# Side-chain requirements of a minibinder against a tail fiber protein

The target was a tail fiber protein, or possibly one domain of it, and its partner was a 63-residue minibinder.

Target sequence: MAQHSSLTGSDLHEPKGASTASSGEVYVADGAGSGSWQNPLGTVSNLNSYDLNGLIDDVSTTGSSVYFRVARNSVLTNVFLVLSGALSGSDSELSLYRDGILLGQSISLPVAGSGDGVKLTKNLSPTYTFTEGQVLKIETNGASTNAVKAFLTCKFTAG

Starting binder sequence: SIKIKKFDKKKYDVIEFKFEDGEFTEEDEDYLYNVAEEIAGQPADNAMYNQKKGKIFVYFKRN

Modelled complex:
């Protein structure tokens, strides 16, 4: 919150410290009645994170997939998903591709513990850097049975 | 109360947490993910959270 500390001269309504702030800074409250002008990219959490959402219509169909065109230089850090039902047979596996190149981590979809509304979390280690315009593809190997949807949330951190 | 079960799958070691008396929270999800990694001594491959059955499964890839 900007503080209007005094009324002097011709600049009676300027926000606190604005005359010395660098271009593009925002005033960030400190929680103690004051604040400072800061670069939002490094200090205001979640401004650099975004999600791409998609759907694999049937994880039991070999090659069923979803594509995302990444619109900003960013890093894929996590893939979250929700299943629409119970899997059966063999576990399915989701492969990840960056511009058609298979990445070294996959997402197992185990039959055990599966069910409608079940959440799955894959935390990538290492993470994967995408440049603007590159395509993430996520594709099932179709090894499970039952037509089950995977509702995907791919978390990116922009650079 | 929470019961802990360990079992083998084809490619995976699995740690299962079963909540006998109720639902688990998002805090439980994060906490037990970390507990499972401590028990297994390695990073988890993935985790599944089944609120309807009161179960959390954490999967570890075999070397």
């Amino acid at each position: 919150m900007a503080q209007h500390s005094s009324l002097t001269g011709s600049d009676l309504h300027e926000p606190k410290g604005a005359s010395t702030a660098s271009s593009g800074e925002v005033y960030v409250a400190d929680g103690a009645g004051s604040g400072s002008w800061q670069n939002p990219l490094g200090t205001v959490s979640n401004l650099n994170s975004y999600d791409l959402n998609g759907l694999i219509d049937d994880v039991s169909t070999t090659g069923s997939s979803v594509y995302f065109r990444v619109a900003r230089n960013s890093v894929l850090t996590n893939v979250f998903l929700v299943l629409s039902g119970a899997l059966s047979g063999s576990d399915s596996e989701l492969s990840l591709y960056r511009d058609g190149i298979l990445l070294g981590q996959s997402i197992s979809l185990p039959v055990a513990g599966s069910g409608d509304g079940v959440k799955l979390t894959k935390n990538l280690s290492p993470t994967y850097t995408f440049t603007e315009g590159q395509v993430l593809k996520i594709e099932t190997n179709g090894a499970s049975t039952n037509a089950v949807k995977a509702f995907l949330t791919c978390k990116f951190t922009a650079g | 109360s929470i019961k802990i079960k360990k079992f083998d799958k084809k490619k995976y070691d699995v740690i299962e947490f079963k909540f006998e008396d109720g639902e688990f929270t998002e805090e439980d999800e994060d906490y037990l993910y970390n507990v499972a990694e401590e028990i297994a001594g390695q990073p988890a491959d993935n985790a599944m959270y089944n609120q309807k059955k009161g179960k959390i499964f954490v999967y570890f890839k075999r070397n």

The site comprised the target's strand segments I107–L109 and V118–N123, together with loop residues including D91, P110 and A112–G115. The binder's fourth strand ran alongside the target's, with binder A47 and Y49 forming backbone hydrogen bonds to T121 and K119, respectively. Binder M48 lay against target P110, G113, S114, V118 and L120, while binder E29 and D45 formed salt bridges with K119 and K122.

All structures and binding effects described here were computed, not measured. Each variant carried one binder mutation and was compared with the running best, initially the starting design.

## The first and fourth strands

K9→H was expected to give a stronger binder. The original lysine, in the binder's first strand, only grazed target A112, whereas histidine rested against target D91 and hydrogen-bonded to it. The neighbouring binder K10 also gained contact with D91, including a salt bridge. A compact polar ring seemed to suit this acidic loop, and H9 was carried forward.

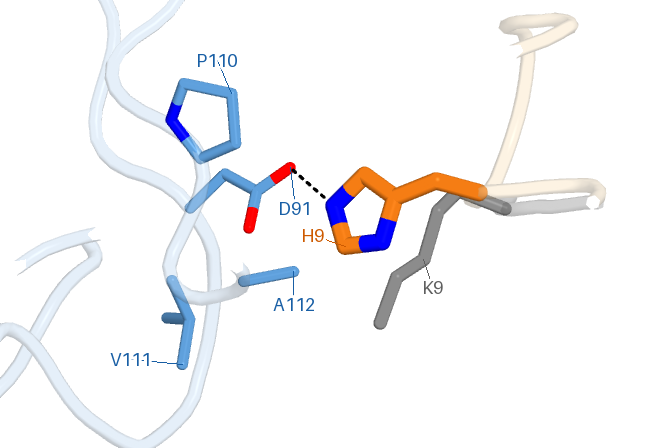
K9→H is shown with target D91, P110, V111 and A112, with the old side chain in gray, the new one in orange and target residues in blue. These views use one predicted model apiece and draw its polar contacts as dashes; the text goes by what most predictions agree on, which may be fewer bonds.

With A47→T, in the fourth strand, the modelled interaction became weaker. Threonine kept the backbone pairing with target T121 but added no contact, and binder Y59 lost its hydrogen bond to the backbone of target A112. Although threonine generally suits strands, its extra bulk may have shifted the fit. Alanine was retained.

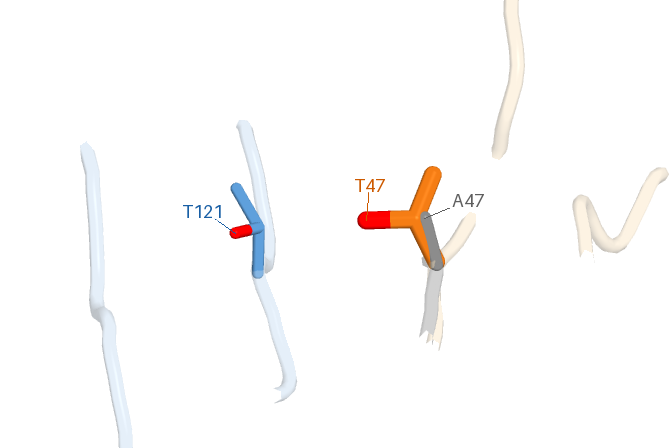
A47→T is shown beside target T121.

Predicted binding was far weaker after Y49→V, further along the same strand. Like tyrosine, valine paired with the backbone of target K119 and touched that residue. However, binder M48 lost contact with target S114, and binder Y59 lost its bond to A112. The broad ring may have supported the interface in a way that a short side chain could not, and Y49 was kept.

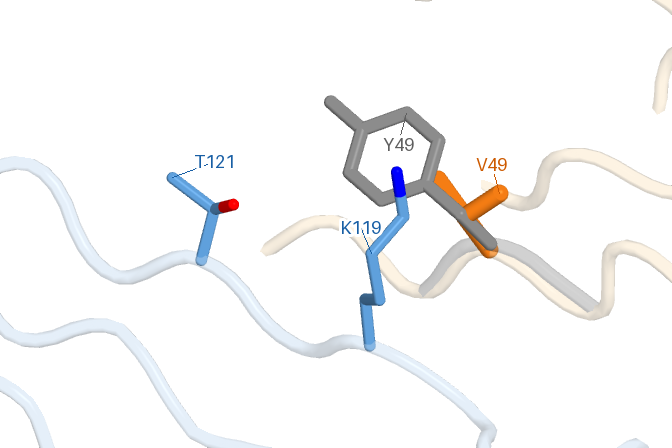
Y49→V is shown with target K119 and T121.

H9→Y strengthened the modelled interaction. Tyrosine preserved the histidine's contact and hydrogen bond with target D91, while also reaching P110 and A112 and hydrogen-bonding to the backbone of V111 and A112. The longer, hydroxyl-tipped ring apparently spanned the gap between these target loops. This variant became the running best.

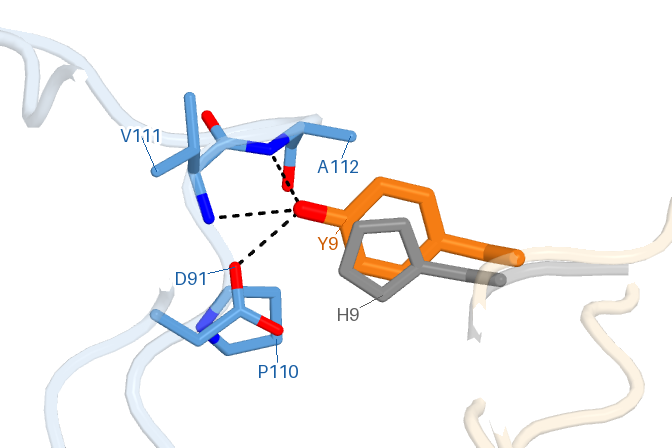
H9→Y is shown among target D91, P110, V111 and A112.

## The helix and the loop facing target D91

The Y33→H variant was expected to be a weaker binder. In the running best, this tyrosine of the first helix hydrogen-bonded to target N123, which the shorter histidine scarcely reached. Binder N50 gained a bond to the backbone of target G113, but M48 lost contact with that glycine and Y9 lost its bond to A112. Reach probably mattered here, and Y33 stayed.

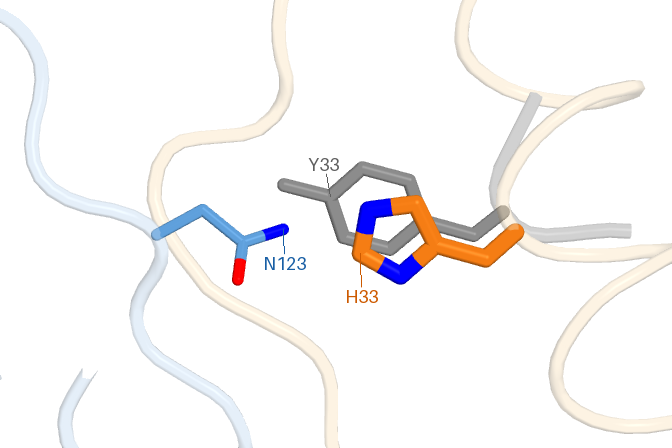
Y33→H is shown next to target N123.

K10→Y, in the loop after the first strand, left predicted binding about the same. Lysine had lain against target D91 and formed a salt bridge with it, whereas tyrosine made only glancing contact. The exposed charge pair therefore seemed to contribute little. The running best kept K10.

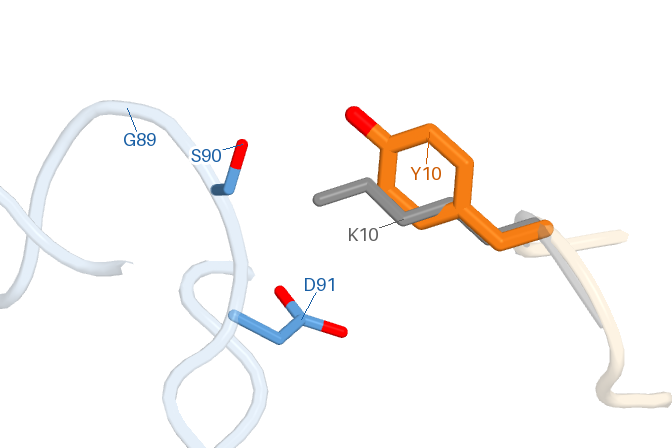
K10→Y is shown with target G89, S90 and D91.

The modelled interaction weakened with E29→Q in the helix. Removing the charge reduced the salt bridge with target K119 to a hydrogen bond, and binder E26 formed a salt bridge with that lysine instead. In this variant, the replacement pairing apparently did not make up the difference. Glutamate was retained.

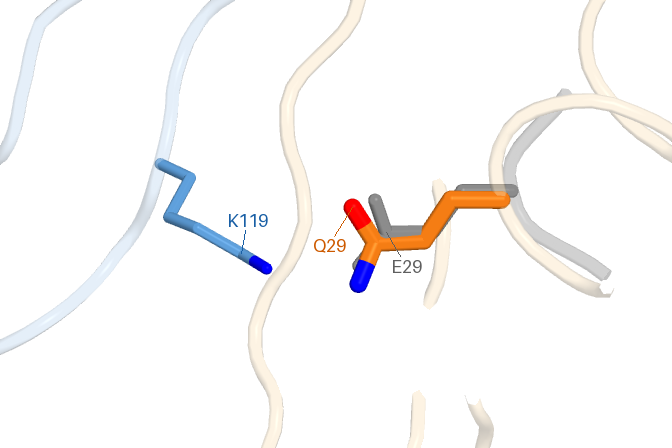
E29→Q is shown facing target K119.

## The paired strand and the surface around target S108

N46→D was expected to produce a far weaker binder. The fourth-strand asparagine had hydrogen-bonded to the backbone of target S108 and touched L120, while aspartate gave up both contacts for a salt bridge with K122. Binder Y12, M48 and Y59 also lost contacts with target S108, S114 and A112, respectively, although N50 gained a bond to G113.

Aspartate lacks the amide's hydrogen-bond donor, and its charge is probably unwelcome beside a leucine, which could explain the result. The mutation was discarded.

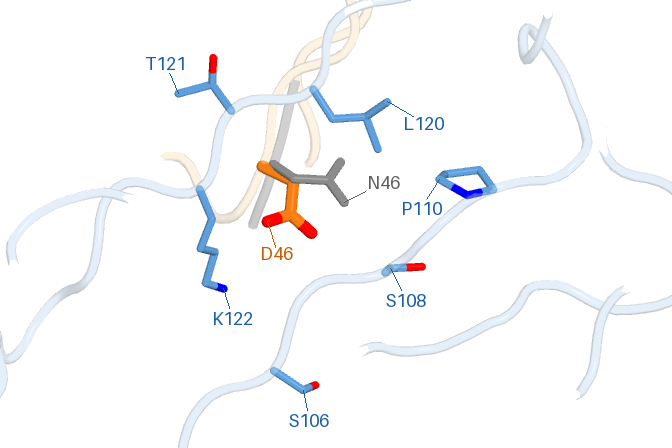
N46→D is shown with target S106, S108, P110, L120, T121 and K122.

Y49→D made predicted binding far weaker. Backbone pairing and contact with target K119 persisted, but the binder's helix changed partners: E29 left K119 to E26 and hydrogen-bonded to target T121, while Y33 exchanged its bond to N123 for contact with T121. Binder K10 also lost its close fit against D91. As with valine, removing the ring disturbed contacts elsewhere, suggesting a supporting role for Y49, which was kept.

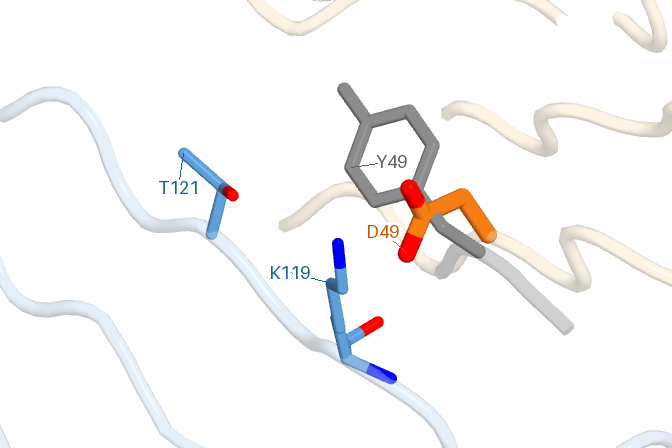
Y49→D is shown beside target K119 and T121.

After Y9→I, the modelled interaction was far weaker. Isoleucine only brushed target D91 and A112, losing the tyrosine's hydrogen bonds and its contact with P110, and binder K10 no longer rested against D91. Together with the lysine and histidine results, this suggested that the position favored a flat ring able to hydrogen-bond. Y9 remained.

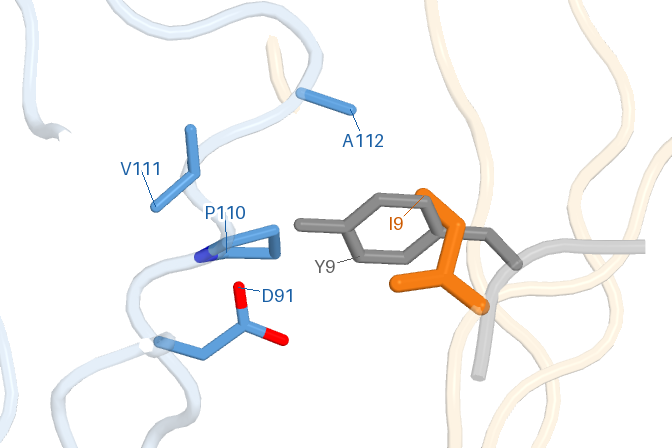
Y9→I is shown with target D91, P110, V111 and A112.

Y12→I, in the second strand, gave a design expected to bind more weakly. Tyrosine had hydrogen-bonded to target S108, whereas isoleucine made no persistent contact with the target. The shorter, nonpolar side chain presumably could neither reach nor bond to the serine, and it was not adopted.

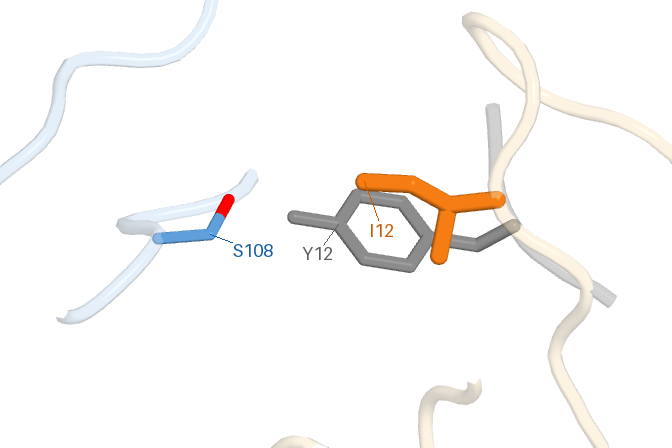
Y12→I is shown near target S108.

Predicted binding grew stronger with N46→Q. Glutamine kept the asparagine's bond to the backbone of target S108 and its contact with L120, and also lay against S108. Nearby, binder A44 and D45 gained backbone hydrogen bonds with target N123, and D45 settled against K122. Binder Y9, however, lost its bonds to V111 and A112 and its contact with the latter.

The extra methylene may have let the amide hold its place while the strands paired over a longer stretch. Q46 joined Y9 in the running best.

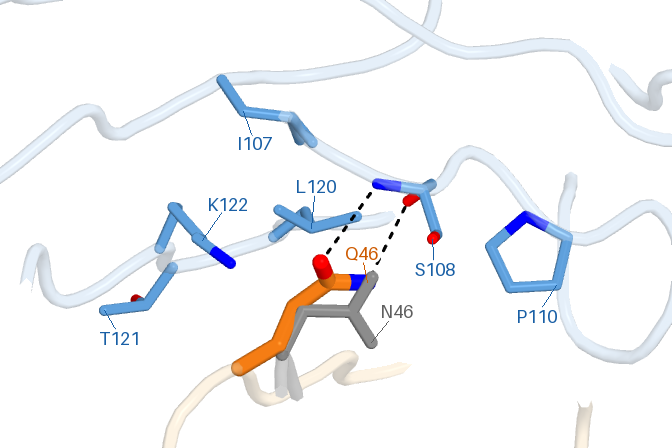
N46→Q is shown with target I107, S108, P110, L120, T121 and K122.

## Charged contacts around the paired strands

E29→Y made little difference to the modelled interaction. The salt bridge with target K119 disappeared, and tyrosine only skimmed T121. Binder E26 again took over the lysine, while D45 lost its close fit against target K122. The contacts did not explain why tyrosine was tolerated when glutamine had not been, although the two were tested in different backgrounds. E29 was kept.

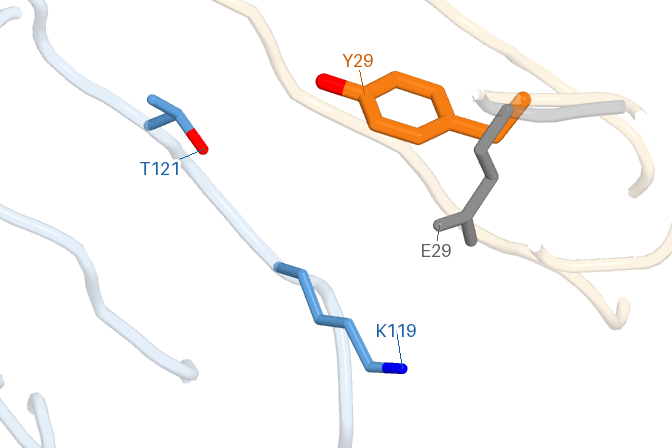
E29→Y is shown with target K119 and T121.

The K10→R variant was expected to bind about as well as the running best. Arginine preserved the salt bridge with target D91, though without the lysine's snug contact. Since uncharged tyrosine had also been tolerated, this loop position appeared permissive. Lysine stayed in place.

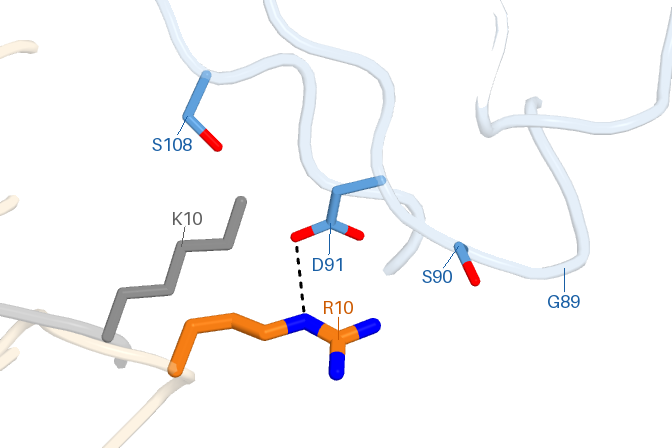
K10→R is shown with target G89, S90, D91 and S108.

## The strand segment near target T121 and N123

Predicted binding was essentially unchanged by A44→P, in the loop leading into the fourth strand. Proline kept the alanine's backbone hydrogen bond to target N123. Because proline has no backbone NH, the bond presumably used the carbonyl oxygen. The mutation was not carried forward.

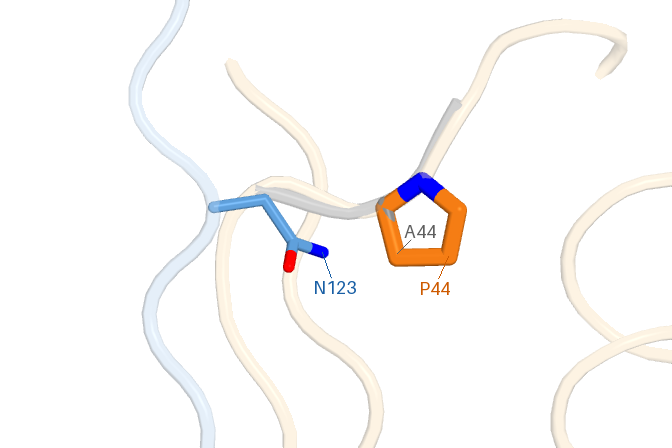
A44→P is shown beside target N123.

A47→Y weakened the modelled interaction. Tyrosine maintained the backbone pairing with target T121 and added side-chain contact with it, so the contacts alone did not explain the decline. Since threonine had also fared worse than alanine, a small side chain may let the strands sit together most comfortably. A47 was retained.

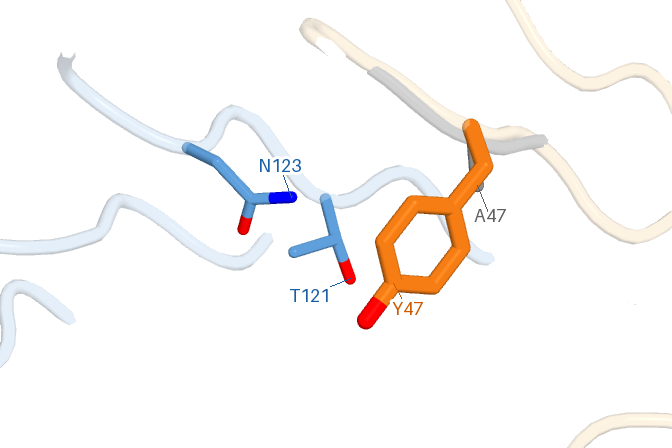
A47→Y is shown with target T121 and N123.

With A44→G, the modelled interaction stayed about the same. The backbone bond to target N123 survived removal of the methyl group. Rigid proline and flexible glycine had thus behaved alike, suggesting that this position contributed mainly through its main chain. Alanine was kept.

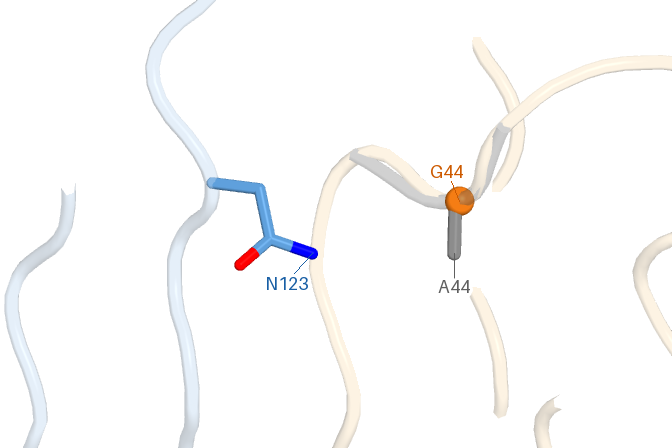
A44→G is shown next to target N123.

## The resulting interface

The best design overall carried K9→Y + N46→Q, with position 9 having passed through histidine. It was expected to be a far stronger binder than the starting design, and its interface was predicted with confidence.

Final binder sequence: SIKIKKFDYKKYDVIEFKFEDGEFTEEDEDYLYNVAEEIAGQPADQAMYNQKKGKIFVYFKRN

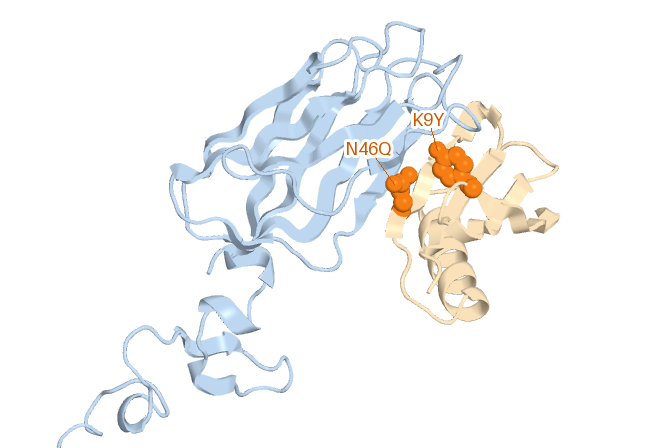
The final complex is shown with the target in pale blue, the binder in pale orange and the side chains that differ from the start as orange spheres.

The predictions favored an interface built on strand pairing, with binder A44, D45, A47 and Y49 bonding through their backbones along target K119–N123. Within this stretch they favored a neutral amide at position 46, preferably glutamine, to meet target S108 and L120, a small alanine at 47 and the tyrosine ring at 49. Binder M48, N50, F57 and Y59 covered the surface around target P110, G113, V118 and L120, and D45 paired with K122, but these side chains were never varied.

Around this core, the predictions favored tyrosine at binder position 9, against target D91 and P110, and at 33, within reach of N123. Tyrosine was also preferred to isoleucine at 12, although its bond to target S108 was not among the final contacts. Glutamate at 29 suited target K119 without being indispensable, and binder positions 10 and 44 tolerated the substitutions tried.

The changes most strongly disfavored in the predictions were aspartate at binder position 46, valine or aspartate at 49, and isoleucine at 9. Larger side chains at 47, histidine at 33 and glutamine at 29 were also expected to weaken binding.